# Mutational analysis of a nanobody designed against FbpA

The target is the Fur-regulated basic protein FbpA from Bacillales.

Target sequence: MGILYESVIQQKRNILIKRLAELKISKAQSGKSIHECDYEELKYELVLASFREIDSEAAENIWY

Starting nanobody, numbered sequentially along the chain: QVQLQESGGGLVQAGGSLRLSCTASGRTDNIAGEGWFRQAPGKDREFVAAIDDKGRSTDNAGSVKGRFTISRDNAKNTVYLQMNSLKPEDTAVYYCAALDMTWGDGLSLRKYWGQGTQVTVSS

Backbone model:
């Protein structure tokens, strides 16, 4: 795994973590902190969270 | 750019089973997961189940846990909802949804919805 690839993955992780935090999610379904999750775990958690927020943008989601 | 087509709805007696299908077409390369939702008359649309793009992770709403199973066949771009032990309160229009997760300058999320399929469970 090259250094540029690791940097891109960390950037993607950071974006996913931010999006989950905007939805007030701090832990994965497993109970693991989102800060400890790898990219694939975060991706799945955002999929779930996005589906569970099906019809509205909460006011706190706007102000992250 | 993504179109979803549900099928498999109908009328069934309580205790019975149905399998819903949702077939995706169009530009599906960035779909990160699919889900099923339902909406009964006079009620808000509610989450039923979700599955990731690889079919390895699933989640179900508590009201259907143990009775409904989500699965996928990636060769057919199709997601299934197997509904067993159906109850009258499962009566609703069932919608398939897909989440497009596209990376560009940042992350773009877009949901696509099917047209819905009616499931009616008689007592």
């Amino acid at each position: 795994m090259g250094i540029l690839y690791e940097s891109v993955i960390q950037q993607k992780r950071n974006i996913l973590i931010k999006r989950l935090a905007e939805l007030k999610i701090s832990k994965a379904q497993s109970g693991k902190s989102i800060h400890e999750c790898d990219y694939e775990e975060l991706k799945y958690e955002l999929v779930l969270a996005s589906f569970r927020e099906i019809d509205s943008e909460a006011a706190e989601n706007i102000w992250y | 750019q993504v179109q979803l087509q549900e099928s498999g709805g109908g009328l069934v007696q309580a205790g019975g089973s149905l399998r819903l299908s949702c077939t995706a077409s169009g530009r599906t390369d960035n779909i990160a997961g699919e889900g099923w939702f339902r909406q009964a008359p006079g009620k808000d649309r509610e989450f039923v189940a979700a599955i990731d793009d690889k079919g390895r992770s699933t989640d179900n709403a508590g009201s259907v846990k143990g009775r409904f199973t989500i699965s996928r066949d990636n060769a057919k771009n199709t997601v299934y909802l197997q509904m067993n032990s159906l109850k009258p309160e499962d009566t609703a229009v069932y919608y398939c949804a897909a989440l497009d997760m596209t990376w560009g300058d940042g992350l773009s999320l877009r949901k696509y919805w099917g047209q819905g399929t009616q499931v009616t469970v008689s007592s």

All structures and effects on binding described here are computed rather than measured.

## CDR2 and the tip of CDR3

The first mutant combines D53E and D59G. In the starting design, binder D53 forms a salt bridge with target K43, while binder D59 rests on target L48 and pairs with R52. Once both mutations are introduced, the predicted interaction persists essentially unaltered, and the starting design remains the current lead. In a shifted pose, E53 keeps its salt bridge but approaches the like charge of target E40. G59 exchanges the old contacts for a backbone hydrogen bond to target Y44, which may offset their loss.

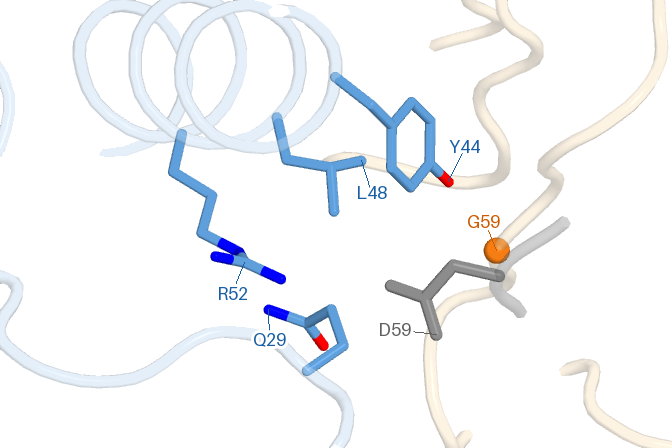
D59G beside target Q29, Y44, L48 and R52, with old side chains in gray, new ones in orange and target residues in blue. Dashes in these pictures mark polar contacts in a single prediction; the discussion ignores those that don't recur across predictions.

The next mutant carries D53W and W103M. Binder D53 pairs with target K43, and binder W103 lies against target K12, I15 and L16 while hydrogen bonding to Y39. The computed verdict is that the change is inconsequential. W53 finds no lasting partner, whereas M103 covers the same target residues as the tryptophan. A flexible hydrophobic chain can apparently stand in for the ring.

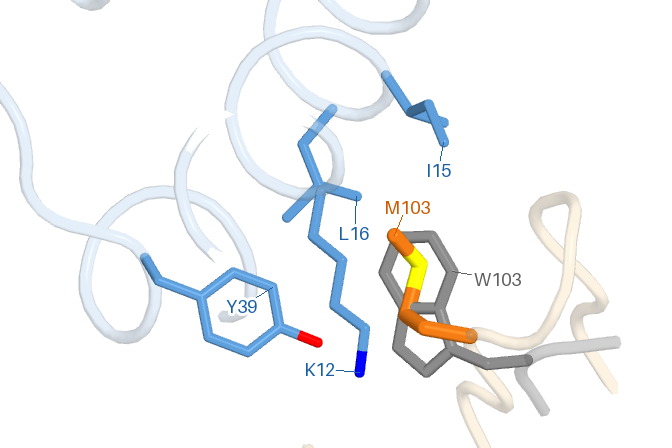
W103M with target K12, I15, L16 and Y39.

M101W and W103E replace the methionine lying on target K43 and L46 and the tryptophan on the patch around target I15. The modelled interface after these mutations is plausibly less stable. The pose moves, and although W101 adds target V47 to its contacts, E103 has no steady partner. A carboxylate is costly to bury against nonpolar side chains, but the bulk of W101 may also contribute.

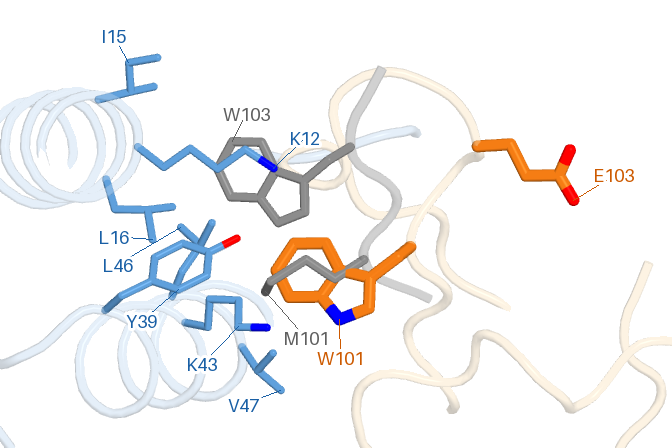
M101W and W103E with target K12, I15, L16, Y39, K43, L46 and V47.

A50L and I51F alter neighbouring binder residues, of which A50 touches target F51 and I51 has no regular contact. With both introduced, predicted binding stays about the same. L50 spreads over target V47, L48 and F51, while the binder's new phenylalanine remains unengaged. Binder D59 loses target L48 and R52, so gains and losses may cancel.

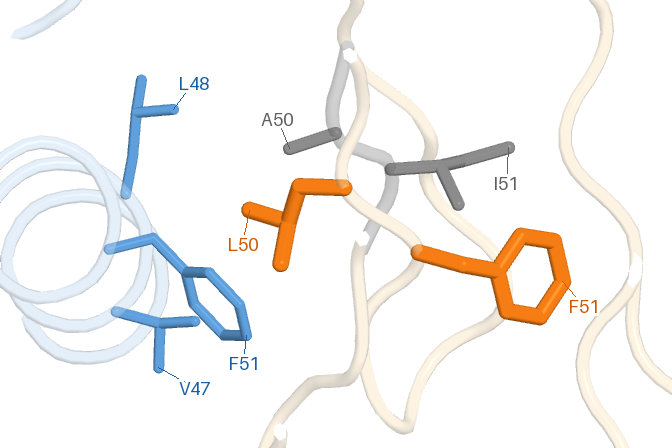
A50L and I51F with target V47, L48 and F51.

D53S and L107G change the binder's partner for target K43 and a leucine that meets target R19 through packing and a backbone hydrogen bond. The prediction for this mutant is neutral. S53 disengages, while G107 forms a main-chain hydrogen bond with target W63, against which binder L109 now packs. These new contacts may compensate for those given up.

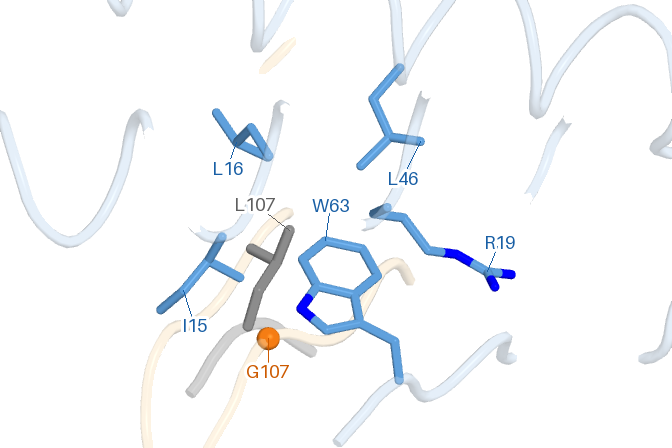
L107G with target I15, L16, R19, L46 and W63.

## The loops along the target helix bearing Y44 and F51

G33L and W103T involve a CDR1 glycine that grazes target V47 and F51, and the tryptophan on target K12, I15, L16 and Y39. The modelled interface is plausibly as stable as before. The binder repositions, with L33 covering target V47, L48 and F51 and binder D105 making a main-chain hydrogen bond with target Y64. T103 has no lasting contact, which suggests that gains elsewhere can balance the loss of the tryptophan.

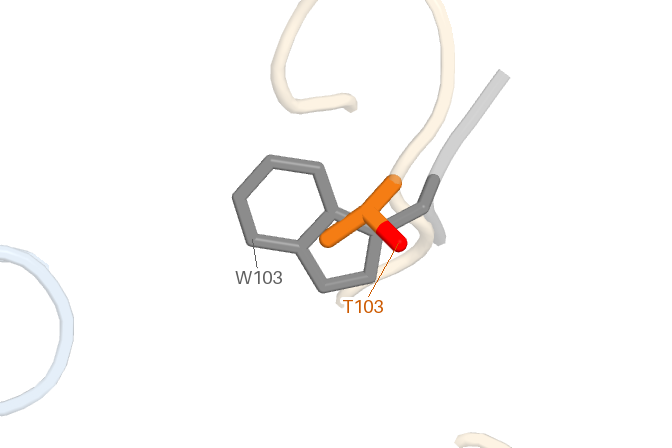
W103T, with the old binder laid onto the new pose and no target residue near enough to draw.

S57T and K111R modify a serine resting on target Y44 and a lysine that hydrogen bonds to the backbone of target S50. Once they are introduced, the interaction is expected to remain much as it was. T57 only brushes target Y44, R111 lies against target A59, and binder D59 loses target L48 and R52. Both mutations preserve the chemical character of their positions, perhaps explaining the lack of effect.

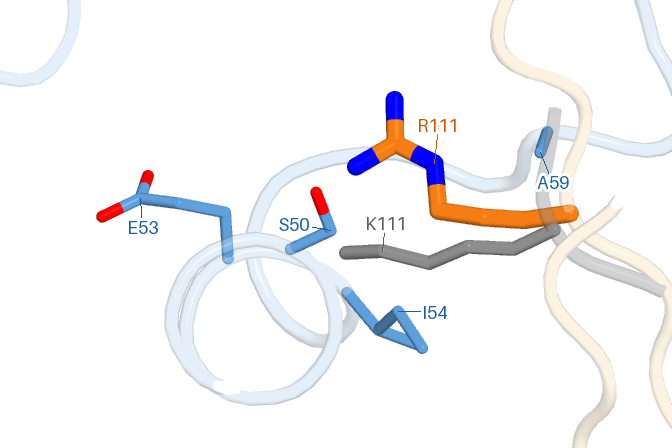
K111R near target S50, E53, I54 and A59, with the old binder laid onto the new pose.

A50P and D53S affect the binder's contacts with target F51 and K43, respectively. The computed verdict is one of little consequence. P50 settles on target L48, S53 has no steady partner, and binder T58 gains a hydrogen bond to target Y44. The salt bridge at binder position 53 again appears dispensable.

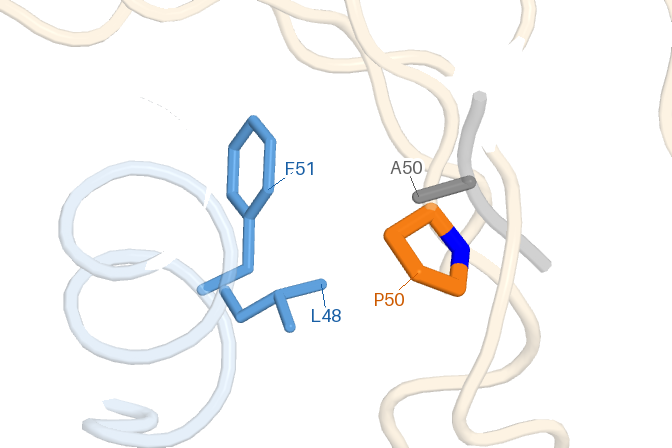
A50P with target L48 and F51.

The following mutant pairs K54Q with L99Y. Binder K54 bridges to target E40 but lies near the like charge of K43, and binder L99 covers target V47, S50 and F51. The resulting interface is predicted to be about as stable as that of the current lead. Q54 gives up both the attraction and the repulsion. Y99 extends to target I54 and hydrogen bonds to the backbone of target S50, but binder K111 loses its own bond there, so one contact may simply replace another.

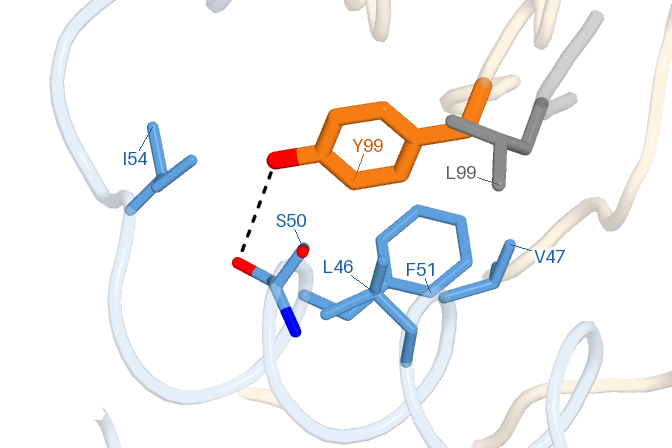
L99Y with target L46, V47, S50, F51 and I54.

K54N and D59I replace the binder's salt-bridge partners for target E40 and R52. With these in place, the modelled interaction is essentially unchanged. N54 makes no regular contact, I59 retains the aspartate's packing on target L48, and binder L109 reaches target W63. Neither salt bridge seems essential, possibly because water competes well for exposed charges.

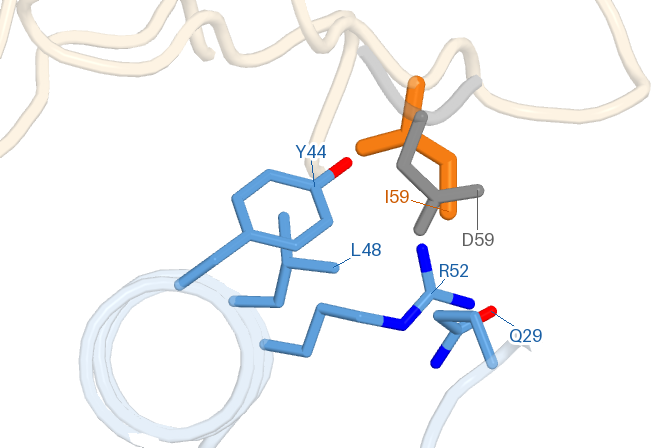
D59I with target Q29, Y44, L48 and R52.

M101Y and W103Y put tyrosines in place of the methionine on target K43 and L46 and the tryptophan on the target I15 patch. The predicted verdict is detrimental. In an altered pose, Y101 keeps only target K43, and Y103 leaves the patch to skim target Y64. Binder L99 and L109 also lose target V47 and L46, respectively. Both mutants with an aromatic residue at binder position 101 fare worse, hinting at crowding, although both also change position 103.

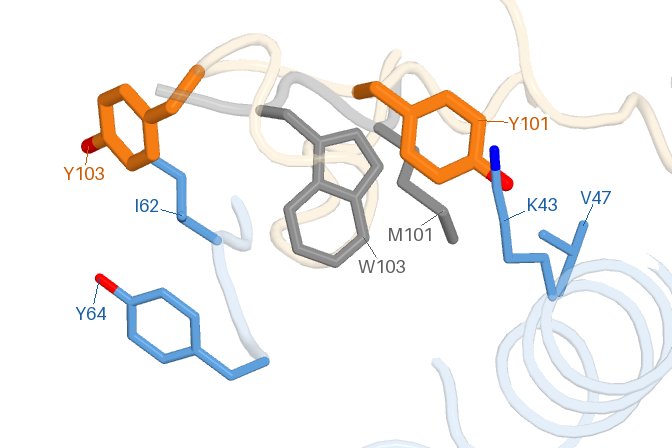
M101Y and W103Y near target K43, V47, I62 and Y64, with the old binder laid onto the new pose.

T58S and T102N change two binder threonines, the first with a backbone hydrogen bond to target Y44 and the second without a steady partner. The modelled interface is plausibly more stable, and this mutant becomes the current lead. S58 packs against target L48 and hydrogen bonds to R52, both of which binder D59 releases, while N102 stays unengaged. The pose shifts so that binder Y95 and W113 meet target W63. Burial of this aromatic surface may explain the gain, though neither mutation can be credited alone.

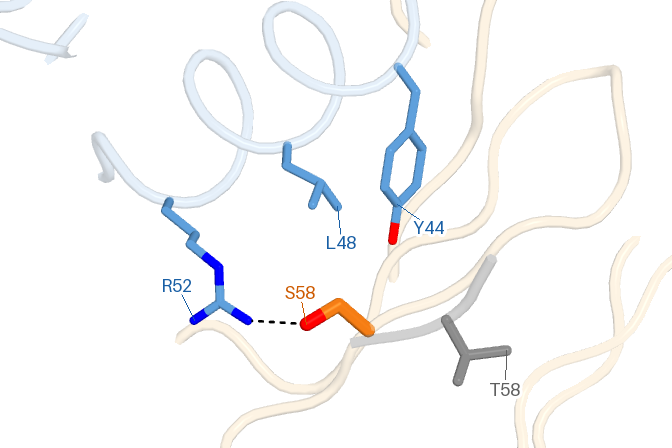
T58S with target Y44, L48 and R52.

## CDR3, its neighbouring loops and the target's terminal segments

On this new background, G33Y and W103F replace the glycine at the edge of target V47 and F51 and the tryptophan on target K12, I15 and L16. Once they are introduced, the predicted interaction weakens. Y33 covers target V47, L48 and F51, and F103 keeps the patch while adding target Y39. However, the pose moves, and binder S57 and S58 lose their hold on target Y44 and L48. The tyrosine may be harder to accommodate than the earlier leucine, displacing CDR2.

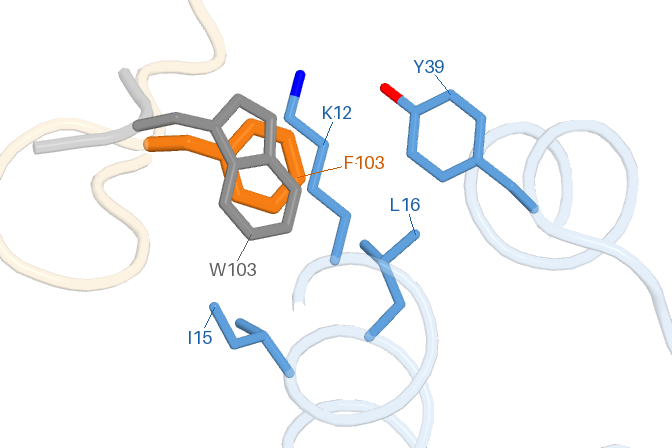
W103F with target K12, I15, L16 and Y39.

D53E and L107A concern an aspartate near target E40 and K43, and a leucine lying on target I15 and R19 with a backbone hydrogen bond to the latter. The computed verdict is unfavourable. E53 retains the same charge interactions, but A107 only skims the target, and the shifted pose separates binder Y95 from target W63. Lost packing is a plausible cause. The earlier glycine at binder position 107 may have been tolerated because it found an alternative main-chain bond.

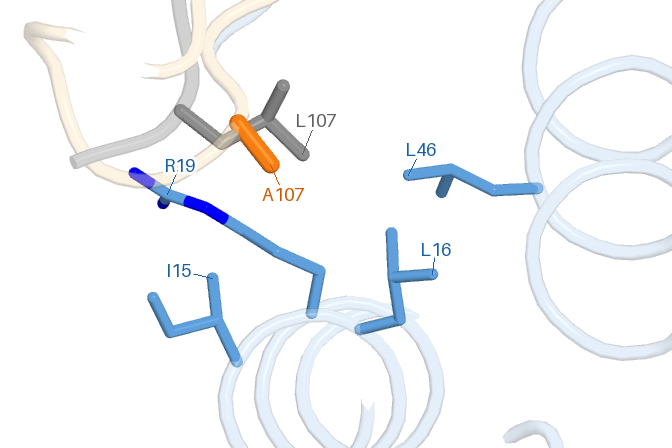
L107A with target I15, L16, R19 and L46.

M101I and R110I replace the methionine on target K43 and L46 and an arginine that grazes target E60. The interface is plausibly as stable as before in the model. I101 holds only target K43, and I110 has no lasting contact. CDR2 meanwhile rearranges, restoring the bridge from binder K54 to target E40. A nonaromatic hydrophobic residue seems acceptable at binder position 101.

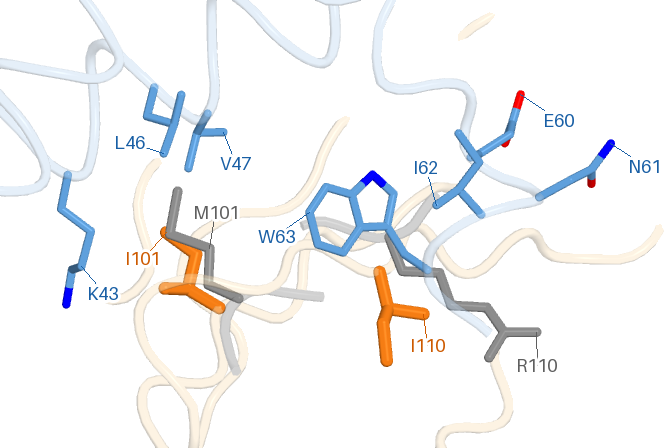
M101I and R110I with target K43, L46, V47, E60, N61, I62 and W63.

R110V and K111Q alter the same arginine near target E60 and the lysine bonded to the backbone of target S50. After their introduction, the predicted interaction persists at about the same strength. V110 has no steady partner, while Q111 trades the hydrogen bond for packing on target I54. Neither positive charge appears to be required.

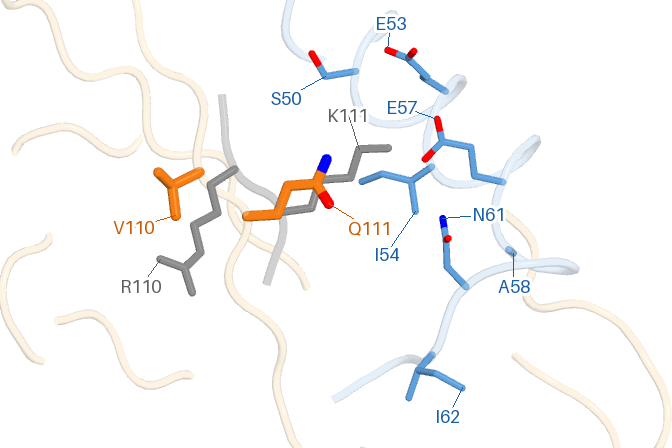
R110V and K111Q with target S50, E53, I54, E57, A58, N61 and I62.

E34N and K111V change a CDR1 glutamate that lightly touches target F51 and, again, the lysine bonded to target S50. The predicted verdict is beneficial, and both mutations join the current lead. N34 remains peripheral, whereas V111 nestles among target F51, I54, N61 and W63 and forms a main-chain hydrogen bond with N61. Valine is nonpolar and favours extended backbones, so it may suit this target strand better than lysine, arginine or glutamine. A contribution from E34N cannot be excluded.

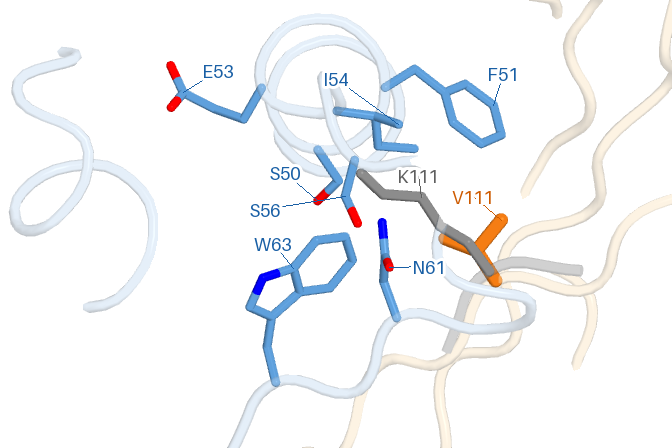
K111V with target S50, F51, E53, I54, S56, N61 and W63.

R56A and W103F replace an arginine at the fringe of target E40 and the tryptophan on target K12, I15 and L16. The modelled interface is plausibly as stable as that of the current lead. A56 makes no regular contact, F103 occupies the patch and reaches target Y39, and binder L107 loses its hydrogen bond to target R19. This tolerance points to G33Y as the likelier liability in the earlier W103F mutant, although the backgrounds differ.

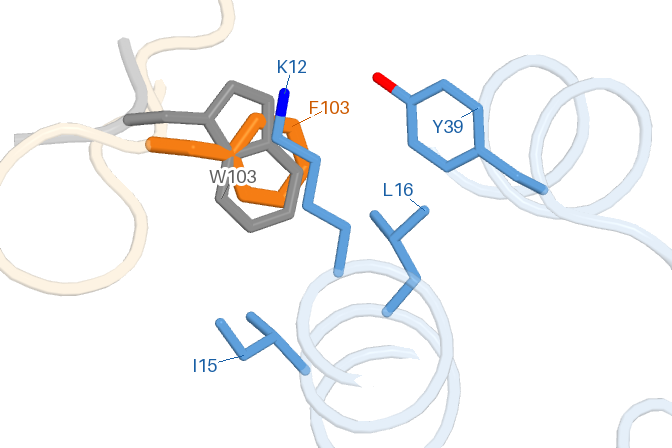
W103F beside target K12, I15, L16 and Y39.

K54R and A98N affect the lysine paired with target E40 and an alanine that brushes target F51. Once they are introduced, the interaction is predicted to weaken. R54 fails to keep the salt bridge, N98 stays marginal, and binder D59 and L99 lose contacts with target Y44 and S50, respectively. Since glutamine and asparagine were tolerated at binder position 54, the missing bridge is an insufficient explanation. A polar residue at the base of CDR3 may instead disturb the loop.

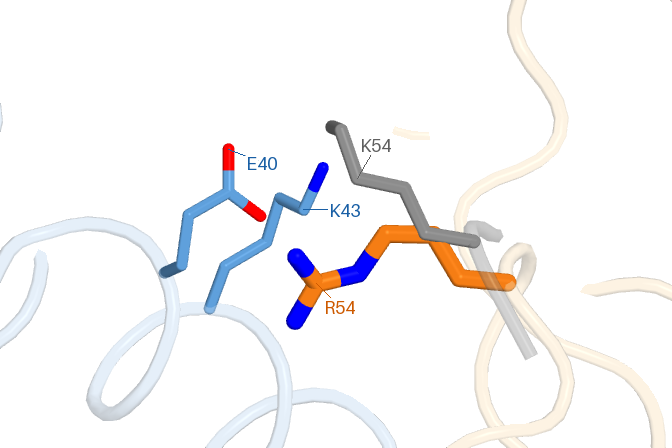
K54R with target E40 and K43.

## The interface as a whole

The best design carries E34N, T58S, T102N and K111V. It is predicted to bind far better than the starting nanobody, with moderate confidence in the modelled interface.

Final sequence: QVQLQESGGGLVQAGGSLRLSCTASGRTDNIAGNGWFRQAPGKDREFVAAIDDKGRSSDNAGSVKGRFTISRDNAKNTVYLQMNSLKPEDTAVYYCAALDMNWGDGLSLRVYWGQGTQVTVSS

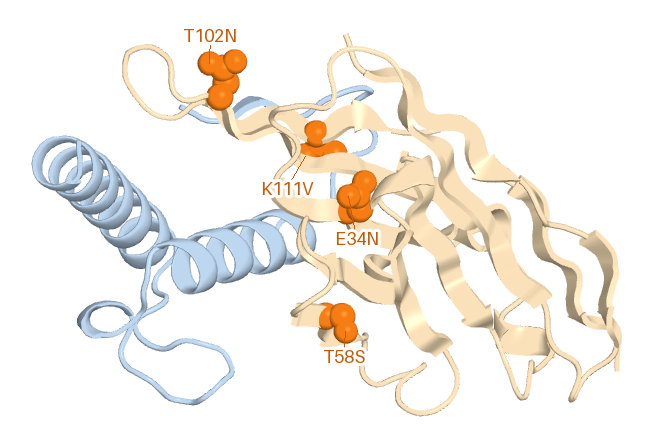
The final complex, with the target in pale blue, the binder in pale orange and side chains that differ from the start as orange spheres.

The predictions favour a binder that covers the target's nonpolar helical face and engages its C-terminal strand. Binder F37, F47, A50, A97 and L99 surround target F51, while binder D52, S57 and D59 hold target Y44. Binder L109 and V111 combine hydrophobic packing with main-chain hydrogen bonds to target W63 and N61. A compact nonpolar residue at binder position 111 and serine at 58 are favoured, each in the company of its partner mutation.

Elsewhere in the binder's CDR3, the models favour methionine or isoleucine at 101, tryptophan, phenylalanine or methionine at 103 against target K12, I15 and L16, and leucine at 107 against target R19. The CDR2 salt bridges appear largely exchangeable. With the caveat that every mutation was assessed in a pair, the predictions argue against aromatic bulk at binder positions 33 and 101, a polar residue at 98, and giving up the packing at 103 or 107 without compensating contacts.